Designing a minibinder for cellular retinoic acid-binding protein 1

A phenylalanine, the only aromatic residue in the site, begins a largely hydrophobic helical stretch on the target, cellular retinoic acid-binding protein 1 from Parachela. Every structure and binding effect here, however plausible, is computed rather than measured.

Target sequence: MADITGTYKLTSSEHFDDYLKAVGVNFILRKLATTVESATVEITKNGEEYTIKTTTAVKSAEIKFKLGEPFTEHTMDGRDVETTFTLEGNLLKQVQHDIKGGFDSFSDREFNGDELITTMRCKDAVAVRKYKKE

Starting binder, 64 residues in three helices: MSEEEQERMLRKLIEDARELLEEYEGNEEDEELAERLVELGREVIRIAKEAGNYKKAREFFSEI

Here is the predicted structure of the unmutated complex.
Amino acid sequence: MADITGTYKLTSSEHFDDYLKAVGVNFILRKLATTVESATVEITKNGEEYTIKTTTAVKSAEIKFKLGEPFTEHTMDGRDVETTFTLEGNLLKQVQHDIKGGFDSFSDREFNGDELITTMRCKDAVAVRKYKKE
Amino acid sequence: MSEEEQERMLRKLIEDARELLEEYEGNEEDEELAERLVELGREVIRIAKEAGNYKKAREFFSEI
């Protein structure tokens, strides 16, 4: 399995407002989140447990998980979902299932050397956010 | 602008933003209030970035 650990800084963001709208982020937070497109993603691993810490100007969140094991995630966008992560080569896949009957959402993270490309999907919205490893 | 001045500006700005948020929560369909809150929130982000300290800003944004 690829070593995905490291600290990654946002370098580009496309259609993130569309994704935030699709997952139900209110107007104010949506506009603030897209004002300064600065984000840091820090990924660490201890044994089989991964930690992903995401820090933006608006919010900071930390999740811990083991591959293939469902867990309850309180998302940065404010939802409580059942999340499963899987790692297929250099592609970390995240599936978020809204247990209250809302729409599922997906984030695929492709790790290519010093580049991380995250594709976030909900309904018809597709956001692409690219990061550079420090 | 000194780091201390930036911190004072940030605290004042967040205090103002909290007052506006309270007014907005009582009148959420008011588009002008929403836009004013967005503008003020953007200024909070700008000053927090200049001060190198986002912690207070994030605490405020968690209230929205």
């Amino acid at each position: 399995m690829a070593d995905i650990t490291g600290t990654y800084k946002l370098t580009s963001s496309e259609h993130f407002d569309d994704y935030l709208k699709a997952v139900g982020v209110n107007f104010i937070l949506r506009k603030l989140a897209t004002t300064v497109e600065s984000a840091t993603v820090e990924i660490t691993k201890n044994g089989e447990e991964y930690t992903i810490k995401t820090t933006t100007a608006v919010k900071s969140a930390e999740i811990k998980f083991k591959l293939g094991e469902p867990f309850t995630e309180h998302t940065m966008d404010g939802r409580d979902v059942e999340t499963t992560f899987t790692l297929e080569g250099n592609l970390l896949k995240q599936v978020q299932h809204d247990i209250k009957g809302g729409f599922d959402s997906f984030s695929d993270r492709e790790f290519n050397g010093d580049e991380l490309i995250t594709t976030m999907r909900c309904k018809d919205a597709v956001a692409v956010r690219k990061y550079k490893k420090e | 602008m000194s780091e201390e001045e930036q911190e004072r500006m940030l605290r004042k700005l967040i205090e103002d933003a909290r007052e506006l948020l309270e007014e907005y929560e009582g009148n959420e369909e008011d588009e002008e209030l929403a836009e004013r809150l967005v503008e003020l929130g953007r200024e909070v982000i700008r000053i927090a970035k200049e001060a190198g300290n986002y912690k207070k800003a994030r605490e405020f944004f968690s209230e929205i």

That phenylalanine is target F27, followed along the helix by I28, L29, K31, L32 and T35. The binder also meets target V36 and a second segment, T56 to S60. Each mutant places replacements in the working design, the best binder so far.

1. What does E22→R/E35→M/R58→Q do? Prediction: it is expected to enhance affinity. On binder helix 3, Q58 keeps arginine's hydrogen bond to the target T56 backbone, loses contact with target A57 and adds a hydrogen bond to target S60. On helix 2, M35 meets target F27 as glutamate did, probably suiting the ring better. Binder position 22 makes no lasting contact. The credit cannot be divided, and all three replacements enter the working design.

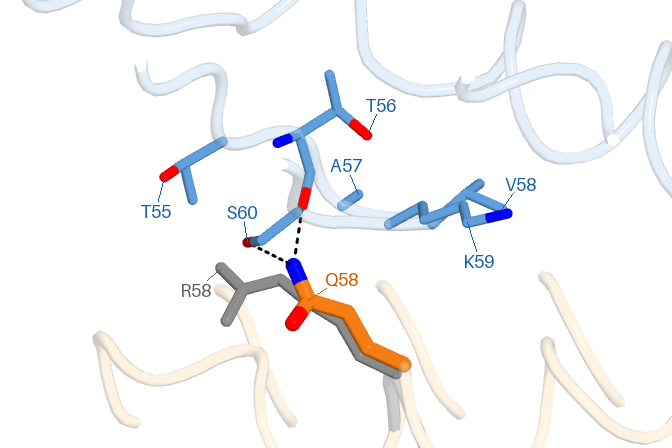
R58→Q beside target T55 to S60, with the old side chain gray, the new one orange and target residues blue. Only one of the repeated predictions is pictured each time, with dashes for its possible hydrogen bonds; only those that persist from model to model count as bonds in the text.

2. How does V38→Y/I45→M/F61→K fare? Prediction: binding is expected to be far weaker. Binder V38 had touched target I28 and K31, while binder I45 and F61 shared target L32 and A57. The mutant cannot be placed reliably, but a charged lysine seems ill suited to this nonpolar patch.

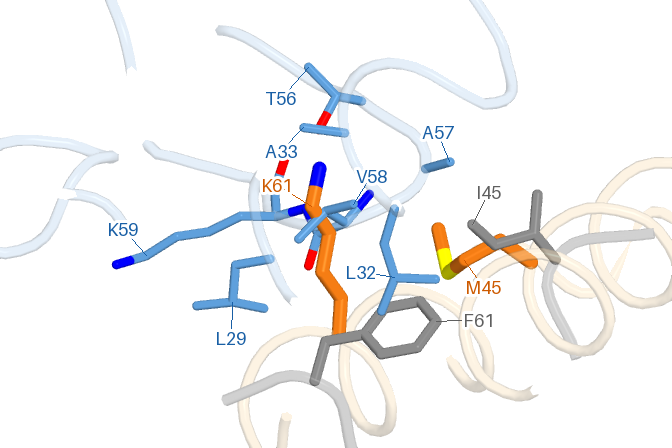
F61→K/I45→M overlaid on the working design's pose, near target L29, L32, A57 and V58.

3. What about V44→N/Y54→K? Prediction: the pair is expected to reduce affinity sharply. Binder Y54 had rested against target A57, whereas binder V44 had no regular target partner. No dependable complex emerges. Losing the ring could matter, or asparagine could unsettle helix 2.

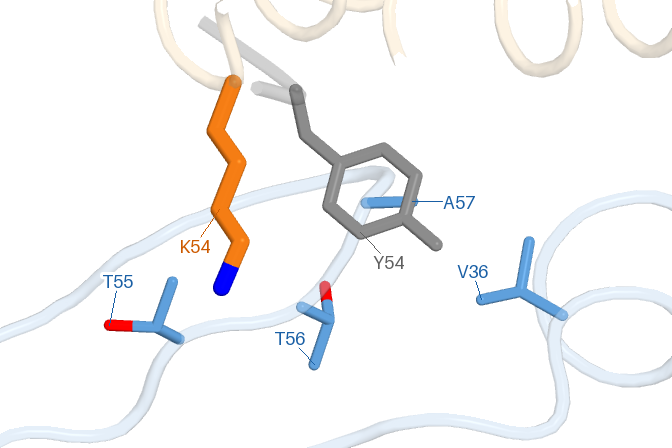
Y54→K near target V36, T55, T56 and A57.

4. What follows from Y24→M/K49→R? Prediction: computed binding is weaker. On binder helix 1, M24 retains tyrosine's contact with target I28. Binder R49 newly reaches target V36, and binder A34 shifts from target F27 to I28. These contacts do not readily explain the decline.

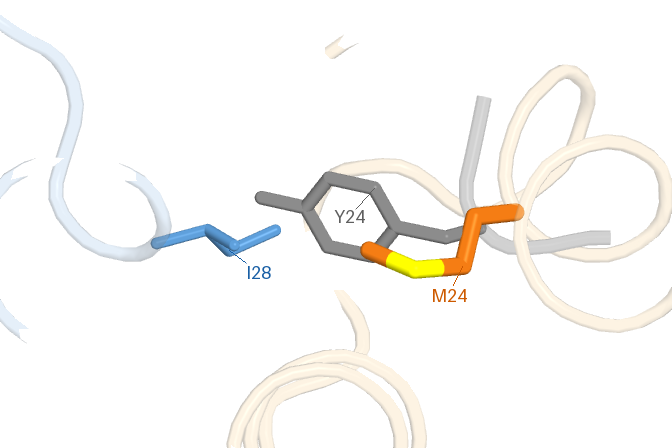
Y24→M beside target I28.

5. How does L37→N/Y54→N compare? Prediction: it is expected to be very damaging. Binder L37 and Y54 had covered target I28 and A57, respectively, and the mutant's placement is uncertain. Small, polar asparagines probably offer poor cover and may also destabilize their helices.

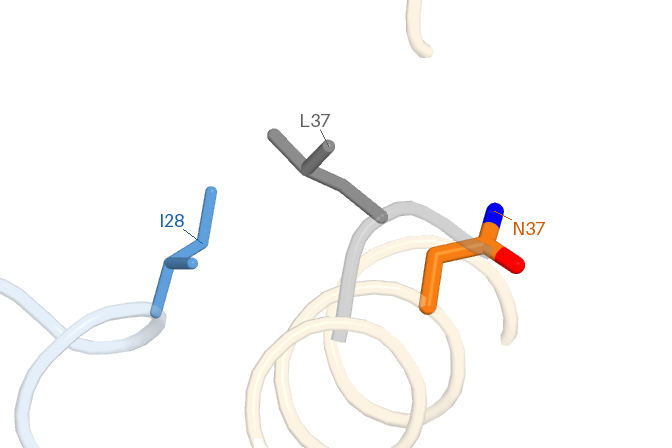
L37→N overlaid on the working design's pose, beside target I28.

6. What happens with V38→Y/G41→I/A57→W/Q58→L? Prediction: modelled binding is much weaker. Binder G41 and A57 had only grazed target L32 and A57, respectively, so larger side chains there and at binder position 38 may crowd the interface. Leucine also cannot form glutamine's side-chain hydrogen bonds. Without a trustworthy bound structure, both explanations remain inferences.

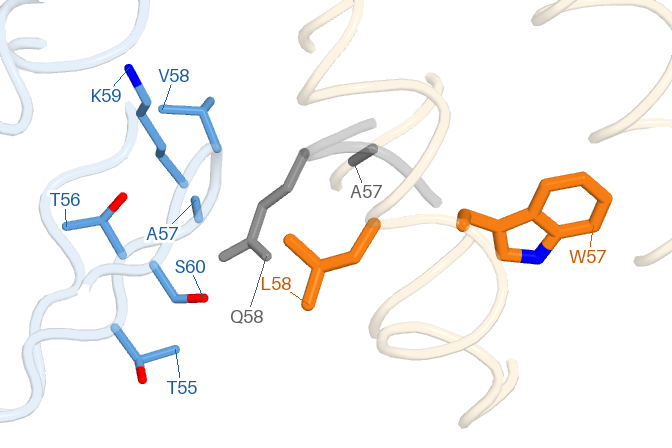
Binder Q58→L/A57→W alongside target T55 to S60.

7. What is the effect of E15→R/R42→L? Prediction: the pair is expected to be advantageous. On binder helix 2, L42 gives up arginine's hydrogen bond to target T35 but still touches that residue and adds target L32. Extra hydrophobic contact may outweigh the lost bond, although E15→R, off the interface on helix 1, could contribute. Both replacements are carried forward.

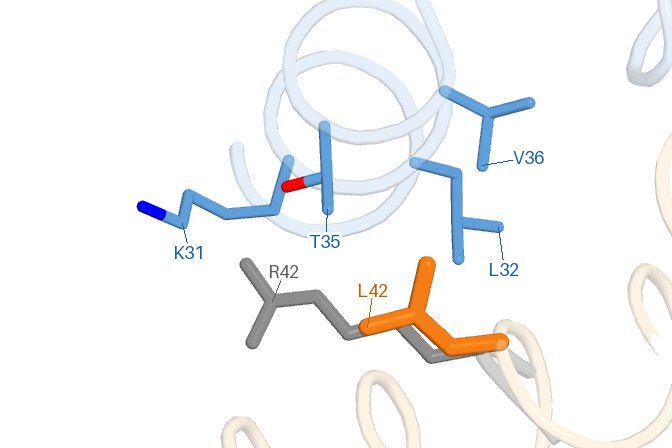
R42→L among target K31, L32, T35 and V36.

8. Where does Y54→H/F61→I/I64→Q lead? Prediction: it is expected to reduce affinity greatly. Binder H54 lets go of target A57, and binder I61 keeps target L32 but loses V58. The binder's terminal residue leaves target I28 and L29, while its unchanged I45 loses target L32. This widespread loss of nonpolar contact is the likely cause.

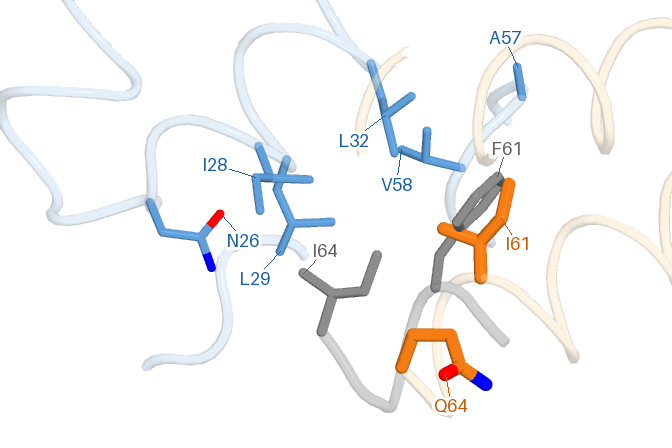
F61→I/I64→Q near target I28, L29, L32 and V58.

9. What does Y54→W/F61→R bring? Prediction: computed binding is far weaker. Binder F61 had lain against target L32 and V58, and the mutant finds no convincing arrangement. As with lysine, charge at position 61 is a plausible problem, though the larger ring at binder position 54 may share the blame.

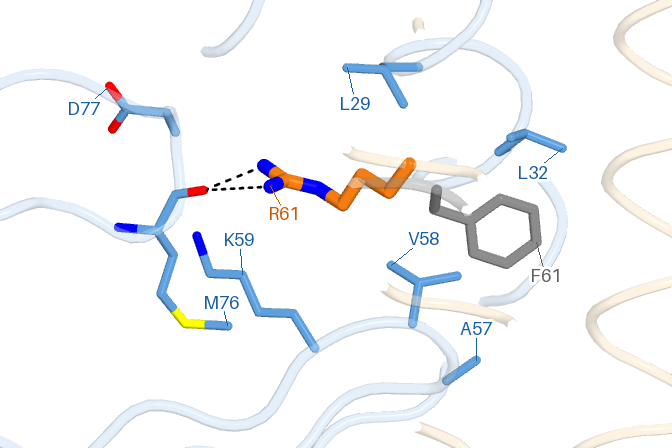
F61→R with target L29, L32, V58, M76 and D77.

10. How about K12→R/A17→G/A34→S? Prediction: the set is expected to be tolerated, with affinity about unchanged. Binder S34 touches target F27 as alanine did, perhaps because both are small. The two helix 1 positions stay off the interface. The working design remains as it was.

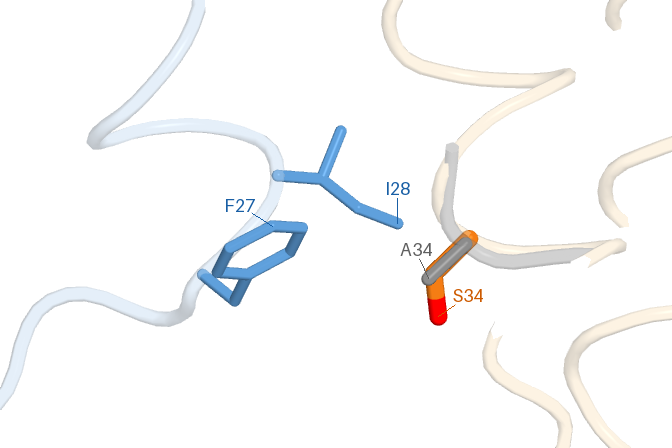
A34→S beside target F27 and I28.

11. What comes of Y54→R/I64→V? Prediction: modelled binding is about the same. Binder R54 only brushes target T55, T56 and A57, where tyrosine had leaned on A57. Binder V64 preserves contact with target I28 and L29 and gains a backbone hydrogen bond to target N26. Tyrosine thus appears dispensable in this pairing, but neither replacement is kept.

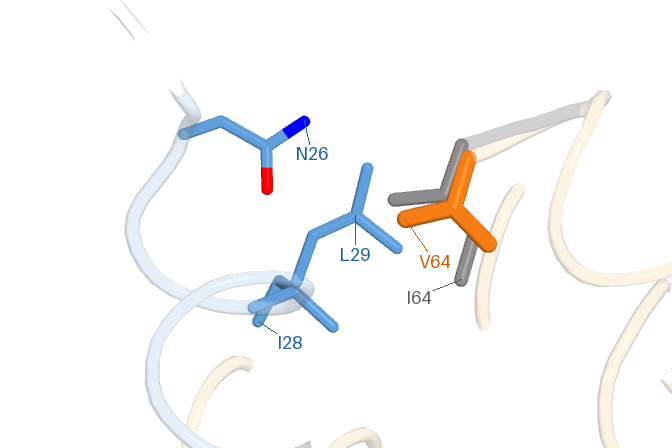
I64→V beside target N26, I28 and L29.

12. How does M9→L/L20→I/A34→S/E63→Q perform? Prediction: it is expected to reduce affinity. Binder position 34 still meets target F27, and the other three have no persistent target contact before or after. The contacts leave this result unexplained.

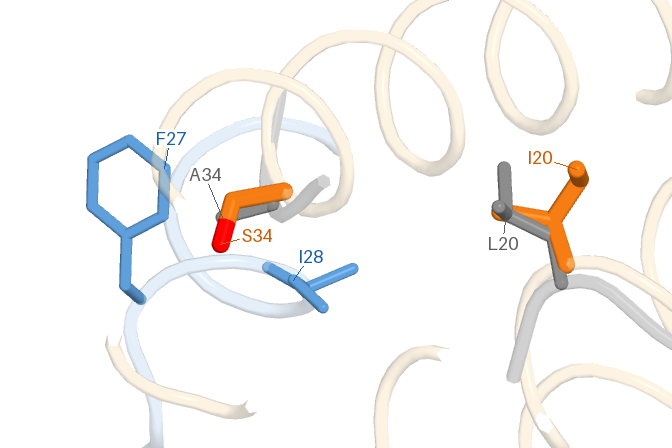
A34→S/L20→I shown with target F27 and I28.

13. What if the binder takes V38→A/Q58→R? Prediction: computed binding is weaker. The shorter binder A38 keeps target K31 but no longer reaches I28. Restoring arginine at binder position 58 preserves the hydrogen bond to target T56 and loses the one to S60. Either loss could be responsible.

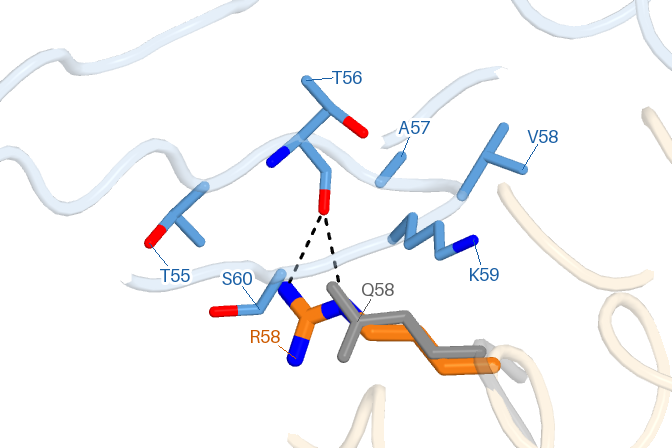
Q58→R alongside target T55 to S60.

14. What results from Y24→F/L37→W/F61→M? Prediction: the trio is expected to be severely damaging. Binder Y24 and L37 had shared target I28, with binder F61 against target L32 and V58. All three replacements are hydrophobic, yet no reliable binding mode appears, which suggests that shape matters too.

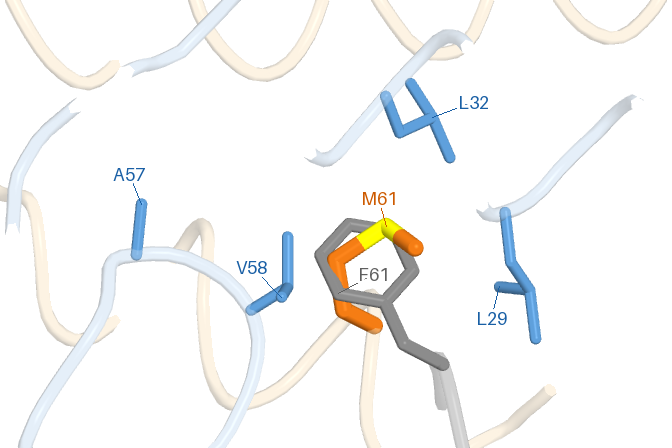
F61→M near target L29, L32, A57 and V58.

15. How does A34→I/Y54→I/F61→W/I64→Y turn out? Prediction: modelled binding is much weaker. The original residues had spanned target F27, I28, L29, L32, A57 and V58. Three replacements add bulk and might overfill the interface, but the mutant's position is too uncertain to tell.

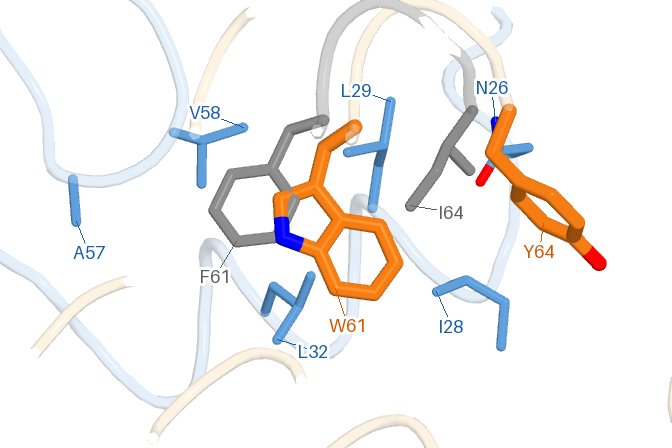
F61→W/I64→Y near target N26, I28, L29, L32 and V58.

16. What does L37→F/Q58→E/F61→M/I64→V do? Prediction: it is expected to reduce affinity steeply. The replaced residues had engaged both target segments, and no credible complex remains. Valine at binder position 64 was tolerated earlier, so suspicion falls on the altered shapes facing target I28 and L32, or the new charge near the target T56 backbone.

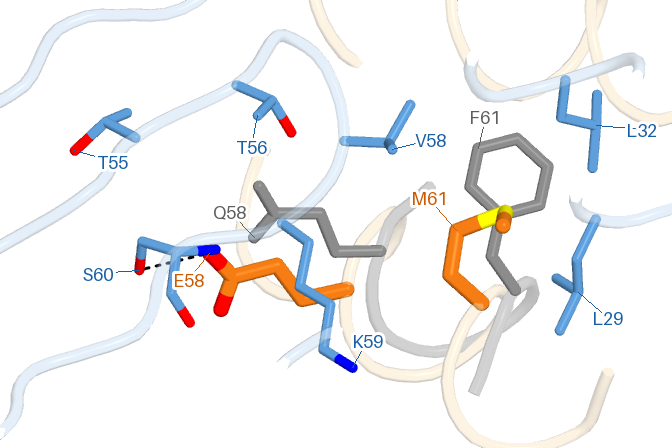
Q58→E/F61→M with target L32, T56, V58, K59 and S60.

17. What about Q6→L/L20→I/E25→K/V44→M? Prediction: computed binding is stronger. None of these positions, on binder helices 1 and 2, holds a target contact before or after, though binder A34 now also reaches target I28. An adjustment within the binder is possible, but the contacts do not establish a cause. L20→I also appeared in mutant 12, so it does not guarantee a gain. All four replacements are kept.

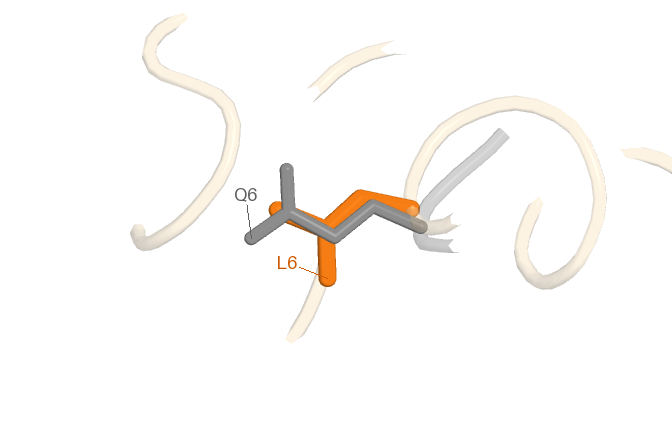
Q6→L, with no target residue close enough to be drawn.

Mutant 17 is the best design overall and includes the replacements from mutants 1 and 7. Its interface is modelled with confidence, and its predicted binding is far stronger than that of the starting binder.

Final sequence: MSEEELERMLRKLIRDAREILREYKGNEEDEELAMRLVELGLEMIRIAKEAGNYKKAQEFFSEI

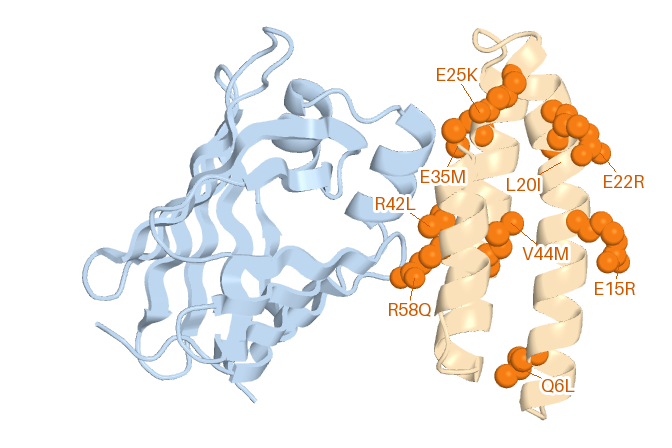
The final complex, with the target pale blue, the binder pale orange and side chains that differ from the start as orange spheres.

For this target, the predictions favor a closely fitted hydrophobic face. Binder A34 and M35 meet target F27, while binder Y24, A34, L37, V38 and I64 surround target I28. Position 34 seems suited to a small side chain, and position 64 to isoleucine or valine, either of which can make the backbone hydrogen bond to target N26. Aliphatic L42 and I45 and aromatic F61 on the binder cover target L32, with I45 and F61 bridging to the target loop at A57 and V58. Binder Y54 also meets that loop, though arginine was tolerated there in one pairing. At binder position 58, the predictions favor glutamine, whose neutral amide can bond to both target T56 and S60.

They disfavor polar or charged residues in the middle of the hydrophobic face, added bulk at snug positions, and trimming binder V38. Every mutant that replaces binder F61 has far weaker predicted binding, making phenylalanine the prudent choice there. Because replacements always come in groups, each of these single-position preferences is an inference.